Interviewer: What is the target?

Designer: It is a GIY-YIG domain-containing protein, possibly just one domain of it, and the binder is a nanobody of 119 residues. All structures and outcomes here are computed predictions, with no experimental test behind them.

Interviewer: The target sequence is: MRNKRDTYVYELFDSRKIVYIGITDDLERREQEHLGEGKKFTSIRTMSPKLTKESALEREDERISQYQKGHNGRTPKYNKK

The starting nanobody is: QVQLVESGGGLVQPGGSLRLSCAASGFTSSIDNMYWVRQAPGKGPEWLSHMYLKDGTTKYTDSVKGRFTISRDNAKNTLYLQMNSLKPDDTAVYYCVALTLKKGTVDYWGQGTQVTVSS

Here is the predicted structure of the unmutated complex.
Amino acid sequence: MRNKRDTYVYELFDSRKIVYIGITDDLERREQEHLGEGKKFTSIRTMSPKLTKESALEREDERISQYQKGHNGRTPKYNKK
Amino acid sequence: QVQLVESGGGLVQPGGSLRLSCAASGFTSSIDNMYWVRQAPGKGPEWLSHMYLKDGTTKYTDSVKGRFTISRDNAKNTLYLQMNSLKPDDTAVYYCVALTLKKGTVDYWGQGTQVTVSS
Repeated sequence: MRNKRDTYVYELFDSRKIVYIGITDDLERREQEHLGEGKKFTSIRTMSPKLTKESALEREDERISQYQKGHNGRTPKYNKK
Repeated sequence: QVQLVESGGGLVQPGGSLRLSCAASGFTSSIDNMYWVRQAPGKGPEWLSHMYLKDGTTKYTDSVKGRFTISRDNAKNTLYLQMNSLKPDDTAVYYCVALTLKKGTVDYWGQGTQVTVSS
């Protein structure tokens, strides 16, 4: 009845570099969408089990903030804003 | 059959410590990742910590970094969460989660153990 757990937080890597942080309910479909958009990456890795969408969004924001702390405030290559 | 059983929860005063355990059994595929997730009343599940079992790499959410430590005893197939400097905001049900990647991504959740931090 409440929010079901159906959403992963994931990262795209180009070799050892994080190039995108996002959420999805289907890792394979999302990977194909990224490839179709022309992004260059070597792997996709889930960073969470299935969470509610709200909780996954919170984790995604935290992960982007953690990245920014280590990269002079910059987001990953393919994350806009 | 797959089973994750958490234990070690209880009532503790602010500033105290607890060690949670999660015994894993019955897995026929390799476990790829293990996690601690908590859920406080009226809130969604909060991811706390993650261990990649292939190489032992660990990650933490900012609110617990420096206070909580995830670890594993490979011989006993048991995951631990050492919780120090506990605060009332840490009050929640704590879940152990195992994730397998063979034949798609599947996550398995324990029943949870209650942690209450109160004066």

Where do they meet?

Designer: Numbering runs straight along each chain, with no antibody scheme. The site centers on a target loop from M47 to T52, preceded by strand residues R45 and T46. Around it lie the target's R5, Y8 and L27 and a helical surface including S55, R59, E62 and Q66. The nanobody approaches with all three CDRs and part of its framework.

Interviewer: We begin with D107->S. What does the aspartate do?

Designer: Binder D107, in CDR3, rests against target P49 and K50 and hydrogen-bonds to the K50 backbone. With serine, the design comes out far behind in the prediction, and its placement on the target becomes uncertain. Serine is shorter and uncharged, so it probably cannot keep that hold. The starting design remains the running best.

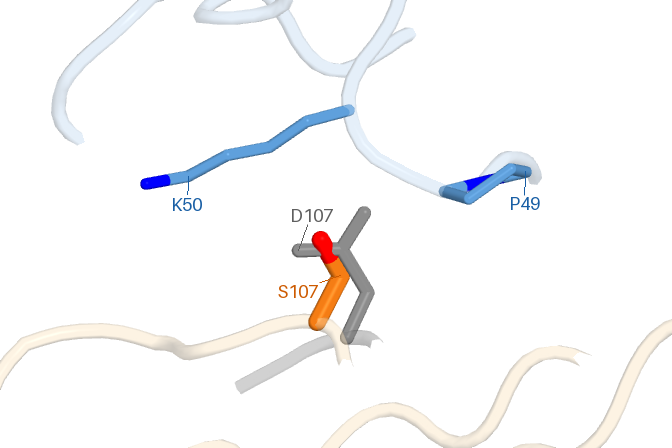
D107->S beside target P49 and K50, with the old side chain gray, the new one orange and target residues blue. These views use one predicted model apiece and draw its polar contacts as dashes; the description keeps to bonds found in a majority of the models.

Interviewer: What about Y35->M?

Designer: Binder Y35, in CDR1, lies against target S48 and P49. Predicted binding is greatly reduced, and the swap is dropped. No reliable arrangement emerges, but a flexible methionine is plausibly a poor substitute for a flat ring beside proline.

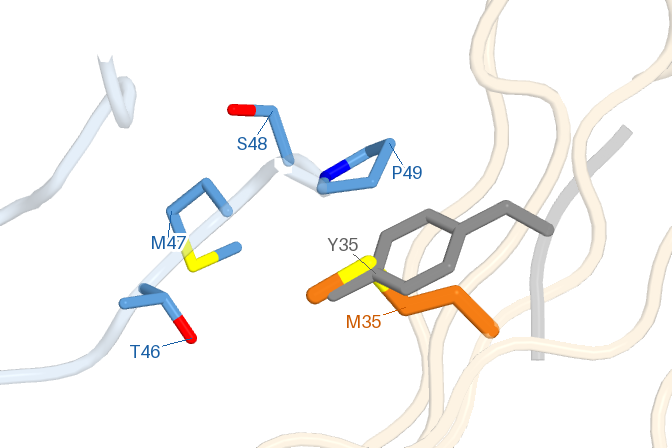
Y35->M with target T46, M47, S48 and P49.

Interviewer: And Y35->A?

Designer: This removes the ring that meets target S48 and P49. The variant scores far below the starting design and has no dependable binding position. Alanine presumably leaves a gap against the loop, so tyrosine stays.

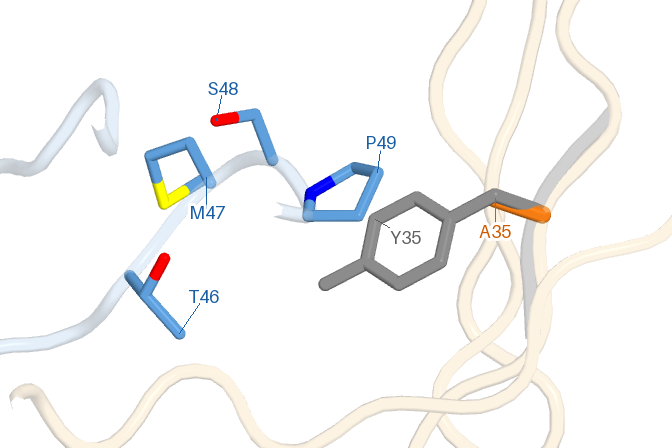
Y35->A laid onto the earlier design's pose, with target T46, M47, S48 and P49.

Interviewer: The next round pairs G104->P with D107->E. What happens?

Designer: Both are in CDR3, where G104 has no lasting contact with the target and D107 holds target P49 and K50. The pair is predicted to bind more tightly and becomes the running best. E107 keeps the aspartate's contacts and adds a salt bridge to target R5, while binder L99 loses its packing on target T46. P104 makes no lasting contact either. Glutamate's extra reach may help, and proline may stiffen CDR3, but the credit cannot be divided between them.

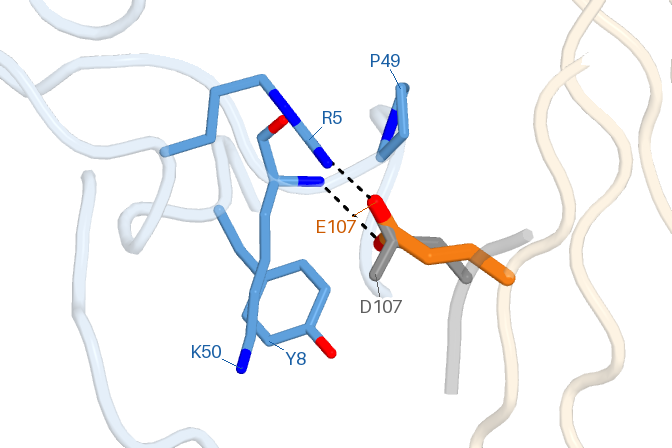
D107->E with target R5, Y8, P49 and K50.

Interviewer: How do K59->M and E107->W fare together?

Designer: In the running best, binder K59, in CDR2, forms a salt bridge with target E11 but also sits near the like-charged target R63. E107 engages target R5, P49 and K50. Predicted affinity decreases sharply, and neither swap is kept. The complex is too uncertain to read contacts from. Both swaps remove a salt-bridging charge and tryptophan adds bulk, so either could be responsible.

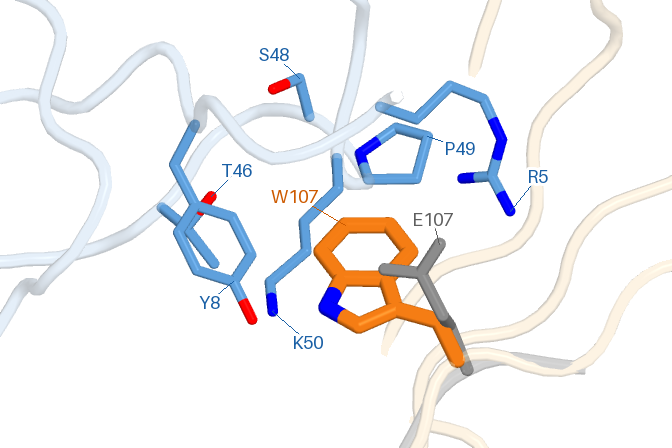
E107->W laid onto the earlier design's pose, with target R5, Y8, T46, S48, P49 and K50.

Interviewer: What about L99->S with E107->I?

Designer: Binder L99, in CDR3, only grazes target T46 and S48, while E107 has its salt bridge and its hydrogen bond to the target's K50 backbone. This pair scores far below the running best, finds no clear placement and is set aside. Isoleucine's side chain can make neither polar interaction, which is a likely cause, although the serine may contribute.

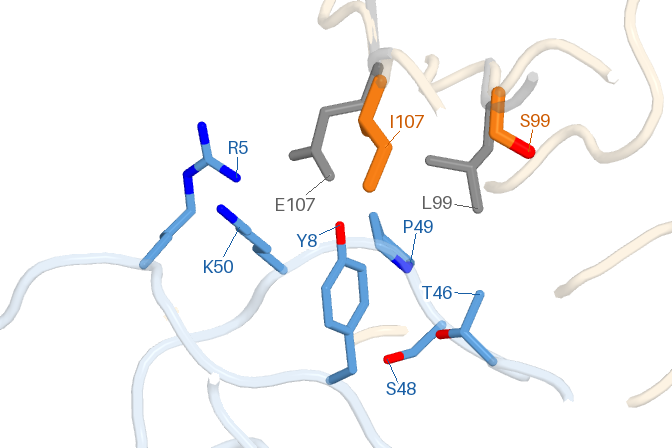
E107->I and L99->S laid onto the earlier design's pose, with target R5, Y8, T46, S48, P49 and K50.

Interviewer: And Y35->N with L99->F?

Designer: Binder Y35 now covers target M47 as well as S48 and P49, and L99 just brushes the target. The variant is predicted to bind much more weakly, with no trustworthy docking, so the running best stands. Losing the tyrosine could be enough to explain it, which leaves the effect of phenylalanine at 99 unknown.

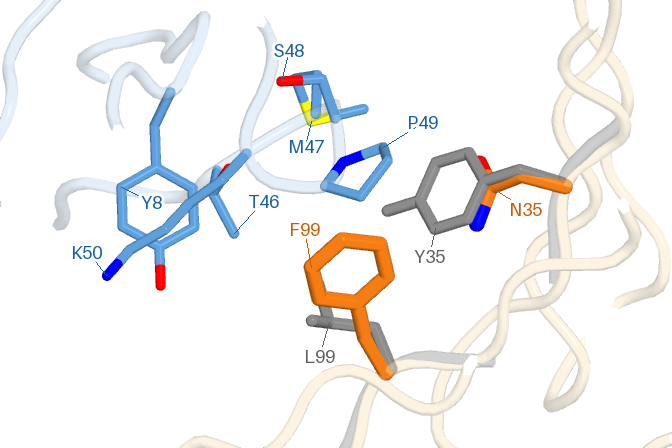
L99->F and Y35->N laid onto the earlier design's pose, with target Y8, T46, M47, S48, P49 and K50.

Interviewer: What does Y35->W do?

Designer: It puts a larger aromatic where tyrosine meets target M47, S48 and P49. The design comes out far behind in the prediction and is discarded. Its position on the target is unresolved, but aromatic character alone seems insufficient. Tyrosine's particular shape or its hydroxyl may matter.

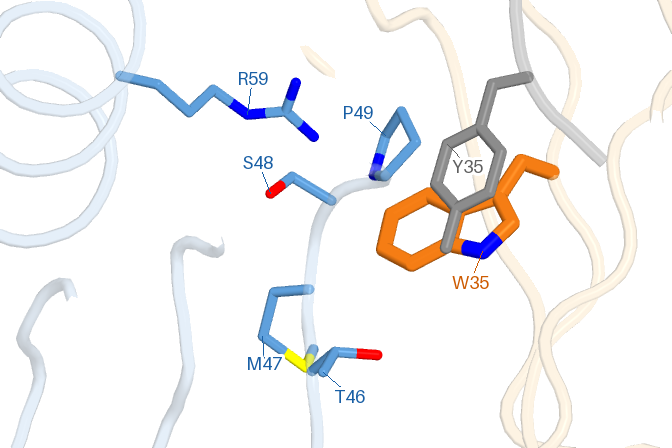
Y35->W with target T46, M47, S48, P49 and R59.

Interviewer: How about Y52->F?

Designer: Binder Y52, in CDR2, leans on target R45. Predicted binding is improved, making this the running best. F52 keeps R45 and also contacts target M47. The swap removes only a hydroxyl, and the less polar ring probably settles more easily against methionine and the hydrocarbon stretch of arginine.

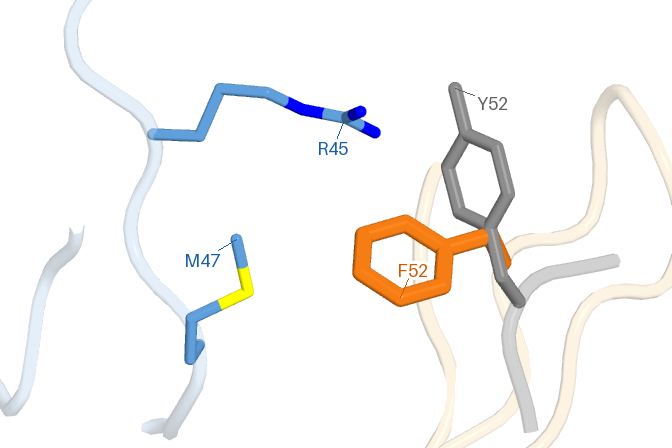
Y52->F with target R45 and M47.

Interviewer: What happens with Y35->L?

Designer: Leucine replaces the ring lying across target M47, S48 and P49. Predicted affinity decreases steeply, no convincing complex forms, and tyrosine is retained. Being hydrophobic is apparently not enough here, since leucine offers neither a flat face nor a polar tip.

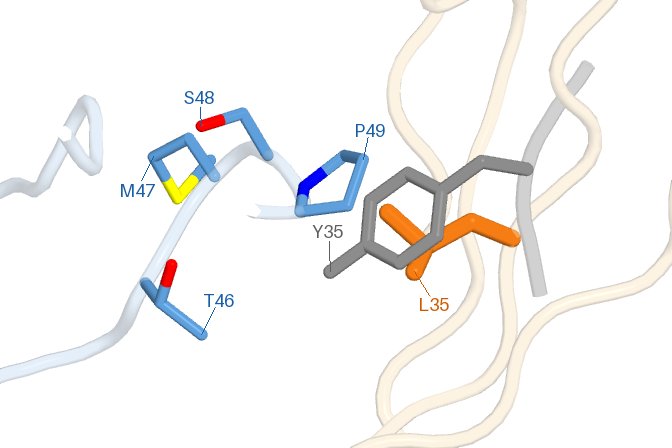
Y35->L with target T46, M47, S48 and P49.

Interviewer: And E107->Y?

Designer: Binder E107 pairs with target R5, packs against P49 and K50, and bonds to the K50 backbone. Tyrosine scores far below it and is not adopted. The binding position is again uncertain. With serine also behind, a hydroxyl seems unable to stand in for a carboxylate, which can accept a backbone hydrogen bond and complement the nearby positive charges.

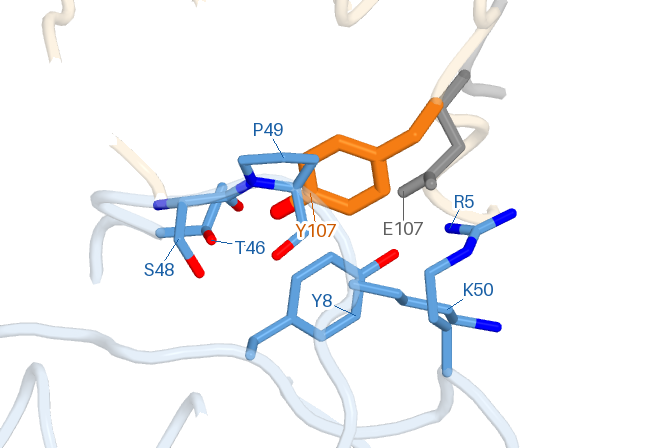
E107->Y laid onto the earlier design's pose, with target R5, Y8, T46, S48, P49 and K50.

Interviewer: What about Y35->K together with E107->M?

Designer: These replace the binder's ring on target M47 to P49 and its acid beside target R5 and K50. Predicted binding is heavily reduced, with no settled placement, and both are dropped. Each position has been sensitive on its own, so either loss could account for this.

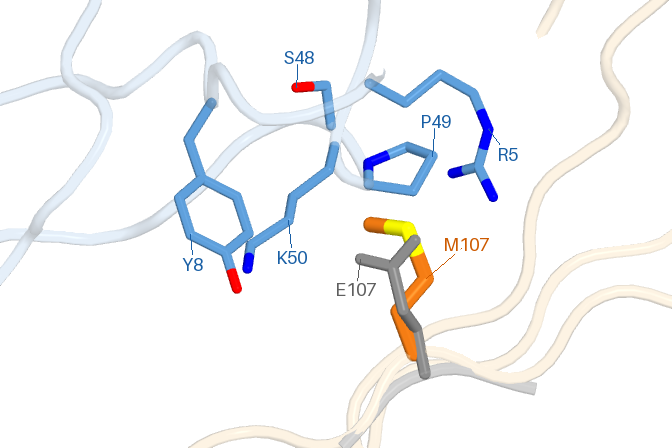
E107->M laid onto the earlier design's pose, with target R5, Y8, S48, P49 and K50.

Interviewer: How does L99->Q fare?

Designer: Binder L99 makes only glancing contact with target T46 and S48. Glutamine comes out ahead in the prediction and joins the running best. Q99 hydrogen-bonds to the backbone of target S48, binder Y35 now does too, and binder T105 packs against target Y8. An amide probably suits that exposed backbone better than leucine, whose side chain cannot hydrogen-bond. Meanwhile binder E107 loses its salt bridge to target R5, so that bridge appears dispensable.

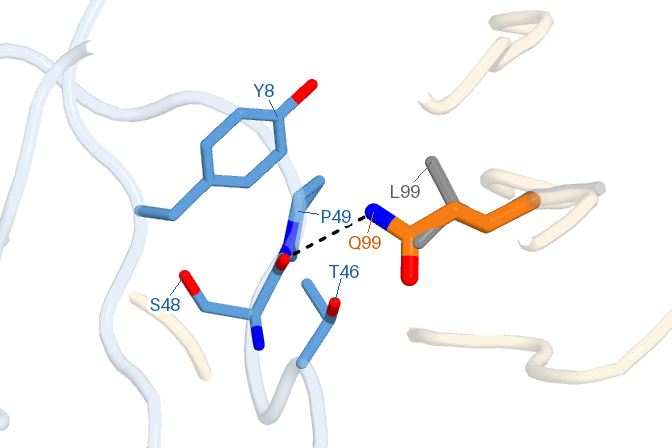
L99->Q with target Y8, T46, S48 and P49.

Interviewer: And L101->I?

Designer: Binder L101, in CDR3, hardly reaches target T46. Predicted binding is essentially unchanged, so leucine stays. Isoleucine makes the same faint contact, and rearranging a side chain so peripheral probably matters little.

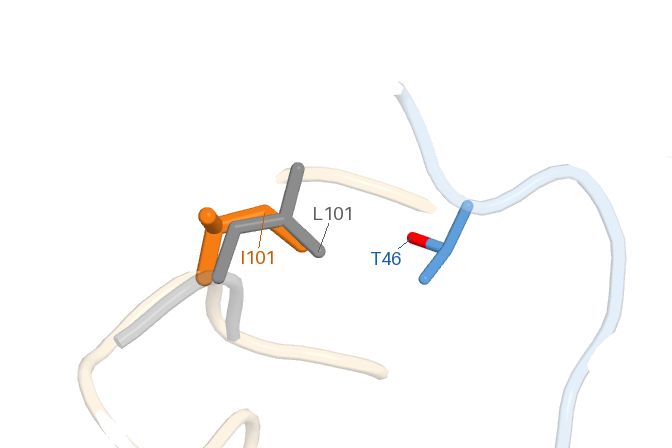
L101->I with target T46.

Interviewer: What does K103->Y do?

Designer: Binder K103, also in CDR3, only skims target E28. The variant scores about level with the running best and is not carried forward. Y103 does pack against target L27 and E28 and hydrogen-bonds to target E31. The contacts do not explain why this brings no predicted gain.

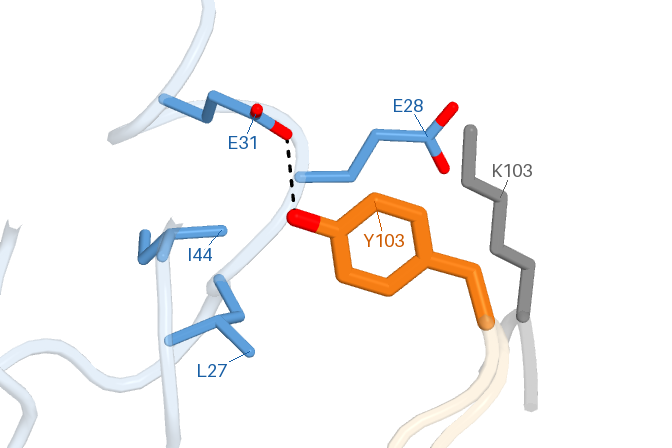
K103->Y with target L27, E28, E31 and I44.

Interviewer: How about F52->M?

Designer: Binder F52 touches target R45 and M47. Predicted affinity holds roughly steady, and phenylalanine is kept. M52 retains M47 but loses R45. Together with the gain from removing tyrosine's hydroxyl, this suggests that nonpolar contact with M47 matters more than having a ring.

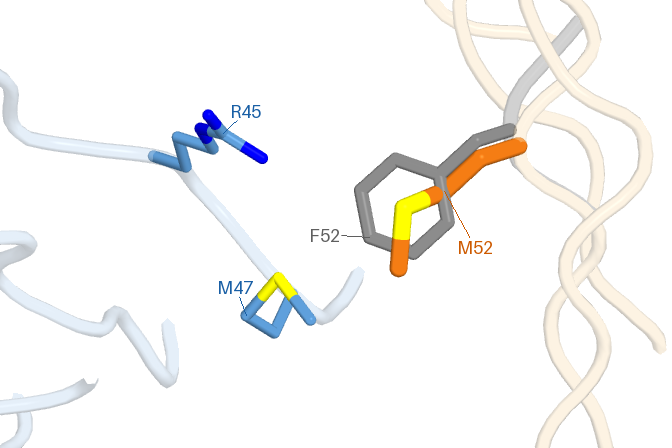
F52->M with target R45 and M47.

Interviewer: What happens with Y35->S and K59->Y?

Designer: Binder Y35 spans target M47 to P49 and bonds to the S48 backbone. Binder K59 now rests on target M47, still near R63. The pair is predicted to bind far more weakly and is not kept. S35 touches only P49, while Y59 packs on M47 and R63. Binder N33 and H50 gain hydrogen bonds to target T46, but framework P45 loses its hold on target L51, T52 and S55. The nanobody seems to shift, plausibly because the ring at 35 is gone, though the two swaps cannot be separated.

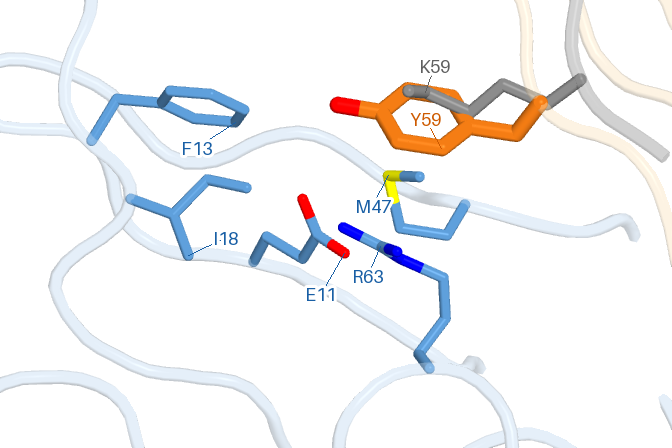
K59->Y with target E11, F13, I18, M47 and R63.

Interviewer: And V97->L with E107->V?

Designer: In CDR3, V97 sits against target P49, while E107 contacts P49 and K50 and bonds to the K50 backbone. The variant comes out far behind in the prediction, without a credible placement, and is dropped. Valine removes the carboxylate and leucine might crowd P49, so either or both may be the cause.

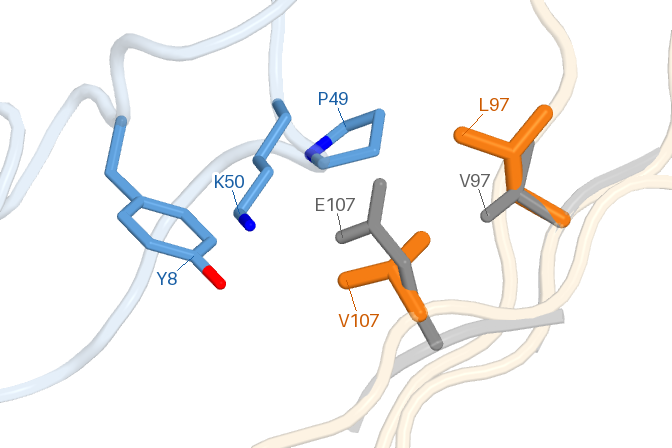
E107->V and V97->L laid onto the earlier design's pose, with target Y8, P49 and K50.

Interviewer: Which design is best overall?

Designer: The one carrying Y52->F, L99->Q, G104->P and D107->E. It scores far above the starting design, and its interface is predicted with confidence.

Its sequence is: QVQLVESGGGLVQPGGSLRLSCAASGFTSSIDNMYWVRQAPGKGPEWLSHMFLKDGTTKYTDSVKGRFTISRDNAKNTLYLQMNSLKPDDTAVYYCVAQTLKKPTVEYWGQGTQVTVSS

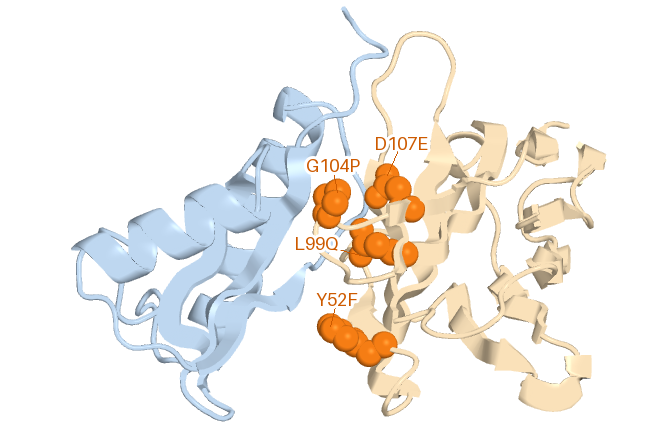
The whole final complex, with the target pale blue, the binder pale orange and side chains that differ from the start as orange spheres.

Interviewer: So what does this target want from a binder?

Designer: The predictions favor a close fit around the target's M47 to K50 loop, with hydrogen bonds to its backbone. On the binder, that means tyrosine at 35, glutamine at 99, a nonpolar phenylalanine or methionine at 52, and an acid at 107. Glutamate is the preferred acid, though it comes paired with P104.

Binder V97 and W109 also contact target P49. In the framework, W47 bonds to the target's M47 backbone, P45 meets target L51, T52 and S55, and Y60 to D62 engage target E62 and Q66. None of these is varied alone, so their ideal side chains remain open.

The predictions argue against replacing binder Y35, even with tryptophan, or removing the acid at 107. The swaps at the binder's peripheral positions 101 and 103 bring no predicted benefit, even when they add contacts, so the favored approach is to match the shape and backbone of the target's central loop.